# Fitting a nanobody to a bacterial amidase

A lone tryptophan stands out among the mostly small or polar residues of this site on N-acetylmuramoyl-L-alanine amidase from Verrucomicrobiota. It sits on a helix, just beyond a loop that carries an aspartate. The binder is a nanobody of 113 residues, with three binding loops, CDR1 to CDR3, on a supporting framework.

The target sequence, possibly one domain of the enzyme, is: MNPPTIIINEDHWIAGVQRDPIATSREMPVRRCVVNHFTGGATGTSSIGAMRQCGVSAHVVIDRDGTITQCVPFNRAAAHAGVSRWRDPKTGTLYTFGNTFAIGIEIANAGSDPGALTWARKQPGFASIRARHANGGAVLEWECFPAAQIEAVTALNEALVQRYNLDDVTGHDCIAAERKDDPGPAFPMQAIREACGFSGLPEVHRA

The starting nanobody is: EVQLVESGGGVVQPGGSLRLSCVASRIKSRLSSRAWYRQTPGNQRDWLATILDNNNIAYADSVKGRFTVSRDNAKNTVYLQMNSLRPEDTALYYCRDVFFSYWGQGTLVTVSS

Numbering runs sequentially along each chain and follows no antibody scheme. Every structure is predicted, and every effect rests on a computed assessment of the interface, not on measurement. Each step alters the baseline, meaning the best design so far.

## The base of CDR3

In step 1, R96E makes the nanobody a much weaker predicted binder than the starting design. Binder R96, in CDR3, has no consistent contact with the target, yet the glutamate variant cannot be placed reliably. The contacts do not explain this, though reversing the charge may be unfavorable near the target's acidic D113 and D181. The baseline keeps its arginine.

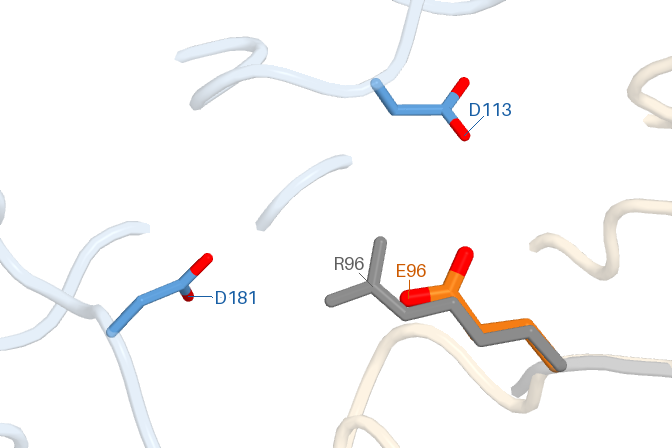
R96E is overlaid on the earlier pose near target D113 and D181, with the old side chain gray, the new one orange and target residues blue. In every panel, a dashed line is a polar contact in that particular model; the description keeps to bonds found in a majority of the models.

Step 2 pairs S29G with R96N, and the prediction flags a possible large loss of affinity. Binder S29 in CDR1 only grazes target Q53 and C54, and the variant has no dependable pose. Losing the positive charge at 96 could be enough, but glycine may also loosen CDR1. Neither substitution is kept.

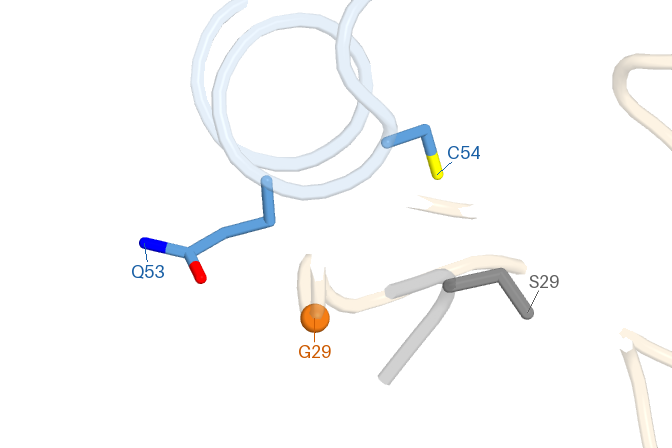
S29G is overlaid on the earlier pose beside target Q53 and C54.

## CDR2 between the helices

Step 3, D53F, likely diminishes binding greatly, according to the model. Binder D53 rests against target G41 and S46, and hydrogen bonds to the backbone of target A42 and to the helical S46 and S47. A carboxylate suits such a cluster of donors. Phenylalanine is bulkier and cannot accept those bonds, which plausibly explains why no convincing complex forms. D53 stays.

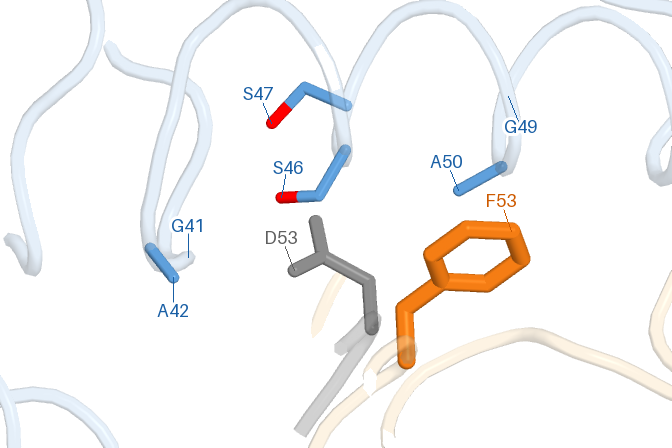
D53F is shown among target G41, A42, S46 and S47.

In step 4, grafting L52E and S101I onto the baseline loosens its predicted grip. Binder L52 lies against target A116 and the tryptophan, W119, while binder S101 in CDR3 only brushes target R179 and K180. The variant's placement is uncertain. A charge probably suits the nonpolar patch poorly, although the isoleucine may share the blame. Both are discarded.

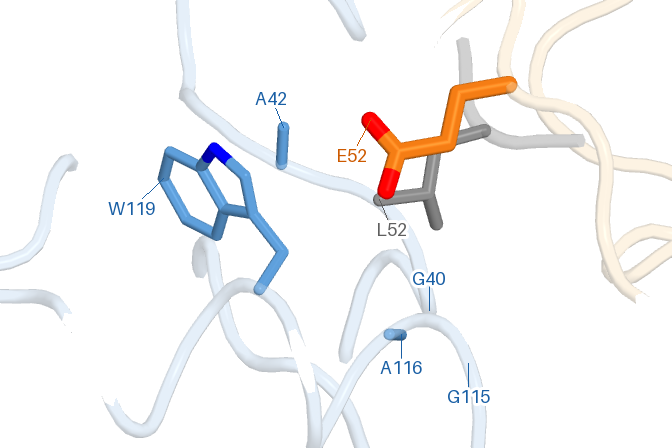
L52E is overlaid on the earlier pose near target A116 and W119.

## The middle of CDR3 and the CDR2 turn

In step 5, the V98N form is predicted to grip the target far more tightly. Binder V98 in CDR3 sits against target G40 and D113. Asparagine gives up the G40 contact but stays against D113 and hydrogen bonds to it. Offering this carboxylate a polar partner is a reasonable explanation for the gain, and V98N enters the baseline.

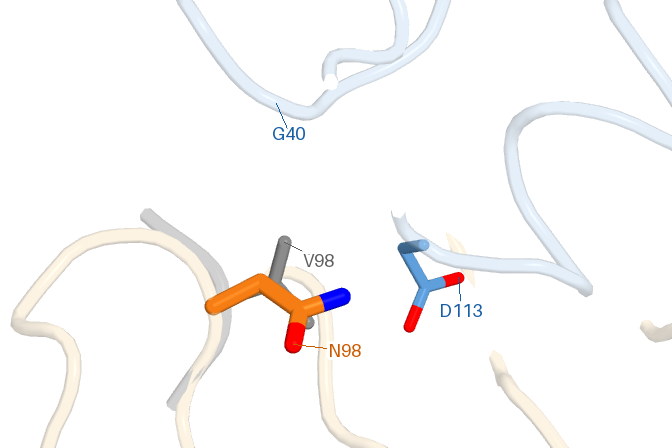
V98N is shown beside target G40 and D113.

Step 6, N54S, gives a much weaker predicted binder than this new baseline. Binder N54 in CDR2 leans on target A42, and with serine there is no reliable pose. The shorter side chain may lose that contact or alter the turn that presents binder D53. N54 is retained.

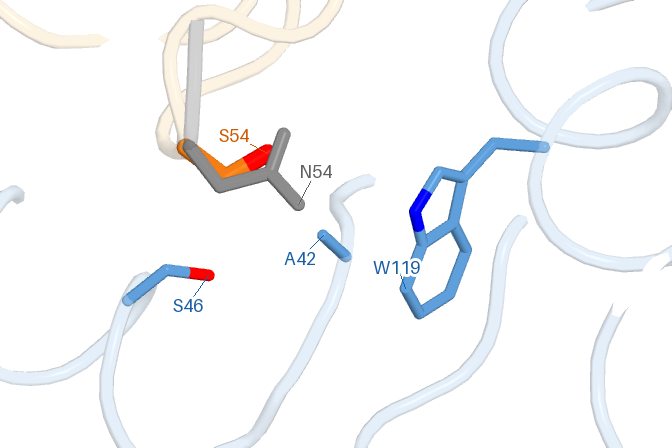
N54S is shown with target A42, S46 and W119.

Step 7 combines D53V and F99M, and the model flags a possible steep drop in affinity. Valine cannot reproduce the side-chain hydrogen bonds of binder D53. Binder F99 in CDR3 nestles against target M51 and V56 and bonds through its backbone to target K180. With no trustworthy pose and both positions changed, methionine's own effect is unknown. The baseline stands.

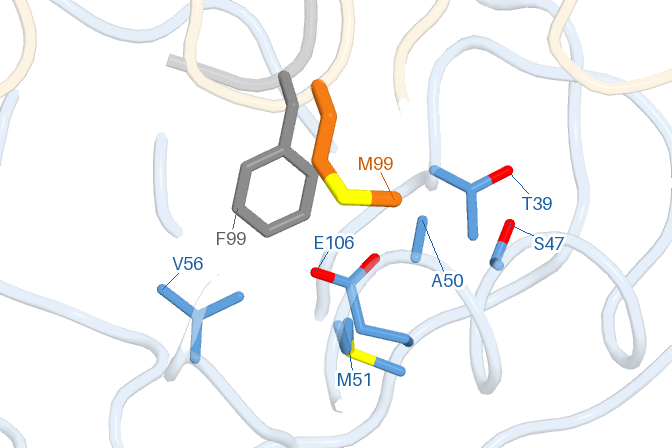
F99M is shown near target T39, A50, M51 and V56.

Step 8 brings N98L and F99L, which the model suggests are likely to enhance binding. Binder L98 still touches target D113 but loses the hydrogen bond, while the binder's framework residue Y37 gains one to that aspartate. Binder L99 contacts target A50, M51 and C54, giving up phenylalanine's contact with V56 and its backbone bond to K180.

One reading is that target D113 benefits from a donor, which need not come from position 98, while leucine at 99 fits the nonpolar helix face. Neither substitution can take sole credit, and both join the baseline.

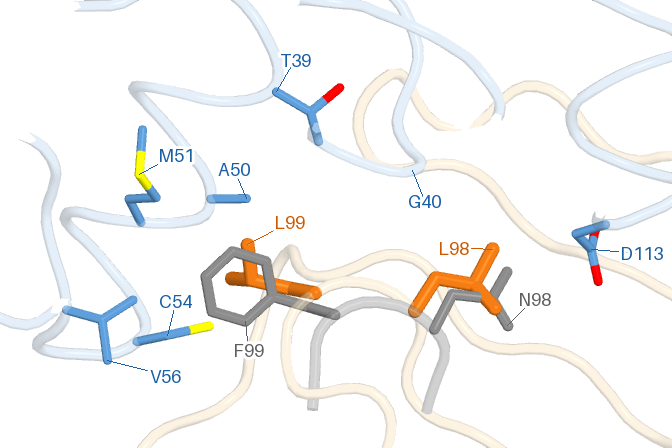
N98L and F99L are shown with target A50, M51, C54 and D113.

In step 9, adding D53L and F100M greatly loosens the baseline's modelled grip. Leucine resembles aspartate in shape but offers nothing to the target's serine hydroxyls. Methionine replaces a CDR3 ring that lies against target C54 and V56. Either change could contribute to the lack of a settled pose, and neither is kept.

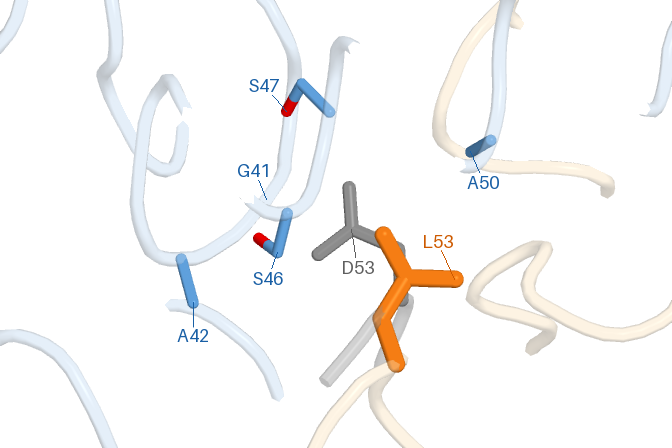
D53L is shown among target G41, A42, S46 and S47.

In step 10, the form carrying D53N and R96V is expected to hold the target far less tightly. In the current baseline, binder R96 makes a salt bridge with target D181, which valine cannot do. Asparagine at 53 preserves size but removes the charge and exchanges an acceptor for a donor. The variant has no clear placement, and the two effects cannot be separated. Both original residues stay.

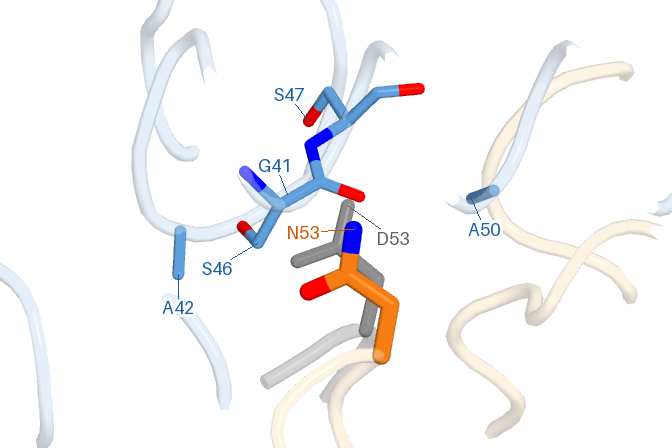
D53N is overlaid on the earlier pose near target A42, S46 and S47.

Step 11, D53G with N54S, yields a much weaker binder in the prediction. Glycine removes the side chain that engages target S46 and S47, and serine repeats a substitution already unfavorable alone beside target A42. No reliable complex emerges, so the CDR2 turn remains as it was.

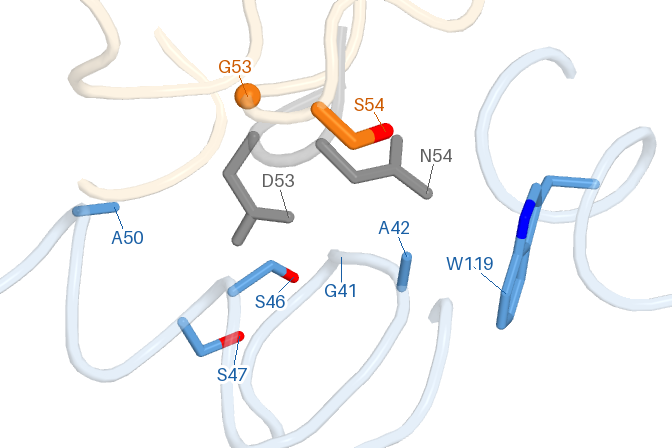
D53G and N54S are shown with target A42, S46, S47 and W119.

## CDR1 and the flanks of CDR2 and CDR3

Step 12 introduces S32F and S101E, and the calculation flags a possible large affinity loss. In CDR1, binder S32 skims target A50 and C54, whereas phenylalanine settles against A50. Binder S101 by now touches and hydrogen bonds to target K180. Glutamate forms a salt bridge with that lysine and a bond to the backbone of target D181, but brings its charge close to target D181 and D182. Binder F100 also loses contact with target C54.

Charge repulsion or displacement by the new ring may outweigh the added bonds, a reminder to judge a salt bridge together with its neighbors. The pair is dropped.

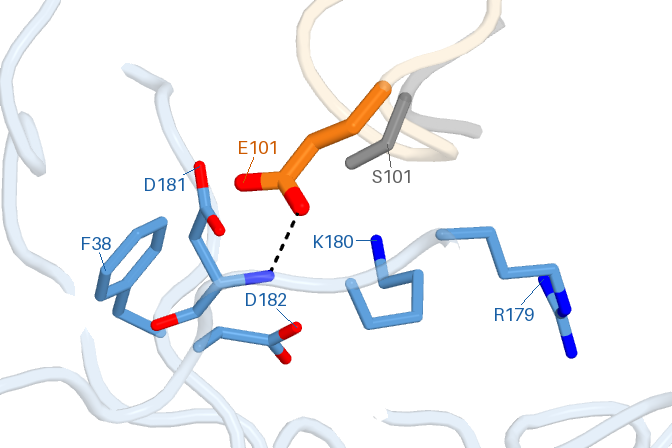
S101E is shown beside target R179, K180, D181 and D182.

Step 13, L31V with L52K, likely diminishes binding sharply in the model. Binder L31 in CDR1 meets target A50 and Q53, and valine shortens its reach. Lysine puts a charge where binder L52 covers target G41, A116 and W119. The pose is unresolved and both leucines stay. Together with step 4, this suggests that 52 should be nonpolar, although neither charge is tested alone.

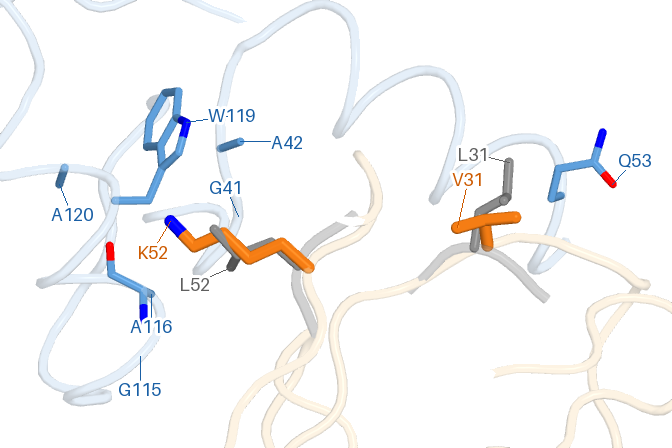
L31V and L52K are overlaid on the earlier pose near target Q53, A116 and W119.

In step 14, grafting L98M and F100L onto the baseline loosens its computed grip considerably. Binder M98 still touches target D113, while binder L100 keeps target V56 but loses C54. Binder L99 also reaches V56. Elsewhere, the hydrogen bond from binder Y37 to target D113 and the salt bridge from binder R96 to target D181 disappear. These indirect losses may explain the result, and the baseline is unchanged.

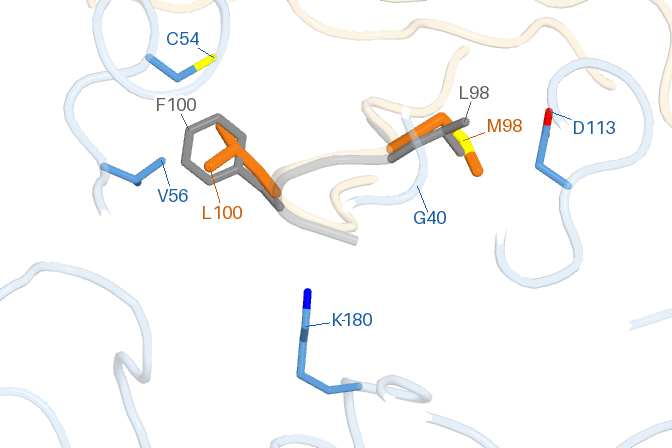
L98M and F100L are shown with target C54, V56, D113 and K180.

In step 15, the form with N54S and F100L is predicted to grip much less tightly. Binder S54 makes only glancing contact with target A42 and S46. Binder L100 again keeps target V56 and loses C54, here adding a backbone hydrogen bond to target K180. Since N54S is damaging alone, it could account for the loss. This pair is not adopted.

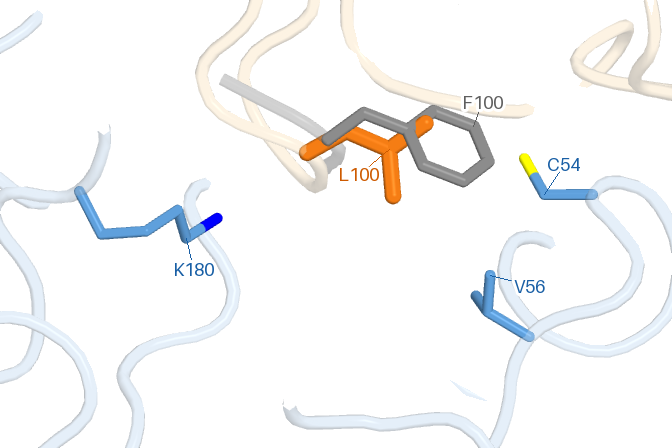
F100L is shown beside target C54, V56 and K180.

Step 16 combines A58F with F100L and gives a stronger predicted binder than the baseline. Binder A58, at the edge of CDR2, touches target G115 and T118. Phenylalanine preserves those contacts and extends to target W119. Binder L100 behaves as in step 15, contacting target V56 and bonding to K180. Aromatic packing on the tryptophan is an attractive explanation, but neither substitution is tested alone. Both are carried forward.

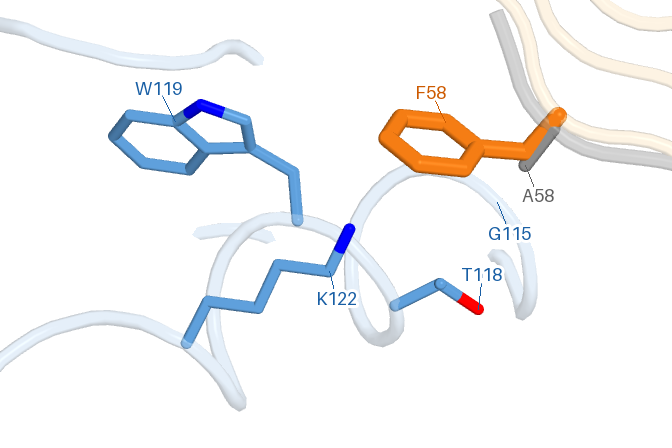
A58F is shown with target G115, T118, W119 and K122.

## The whole interface

The best design overall comes from step 16. It differs from the start by A58F, V98L, F99L and F100L, and is predicted to bind far better, through a confidently modelled interface.

Its sequence is: EVQLVESGGGVVQPGGSLRLSCVASRIKSRLSSRAWYRQTPGNQRDWLATILDNNNIFYADSVKGRFTVSRDNAKNTVYLQMNSLRPEDTALYYCRDLLLSYWGQGTLVTVSS

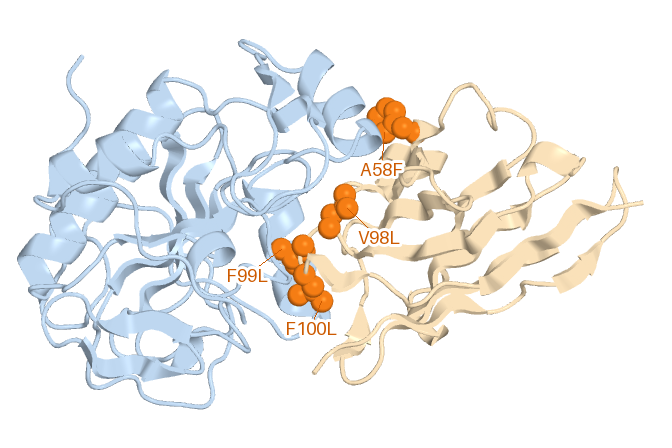
The final complex shows the target in pale blue and the binder in pale orange, with side chains that differ from the start as orange spheres.

The predictions favor a polar CDR2 turn flanked by hydrophobic side chains. Binder D53 engages target A42, S46 and S47, with binder N54 alongside. Every variant that replaces either fares much worse, though only D53F and N54S are tested alone. Binder L52 and F58 supply nonpolar cover for target W119.

Around target D113, the favored arrangement offers hydrogen bond donors, here binder Y37 and T50, with binder L98 packed beside them. Leucines at binder positions 99 and 100 suit the surface around target M51 and V56. At the target's charged loop, the predictions favor binder R96 opposite D181 and a small, neutral S101 against K180.

The changes to avoid are a nonpolar residue at 53, serine at 54 and loss of the arginine at 96. On the less direct evidence of paired substitutions, the predictions also disfavor a charge at 52, an acid at 101 combined with a bulky ring at 32, and CDR3 repacking that sacrifices the bonds to target D113 and D181.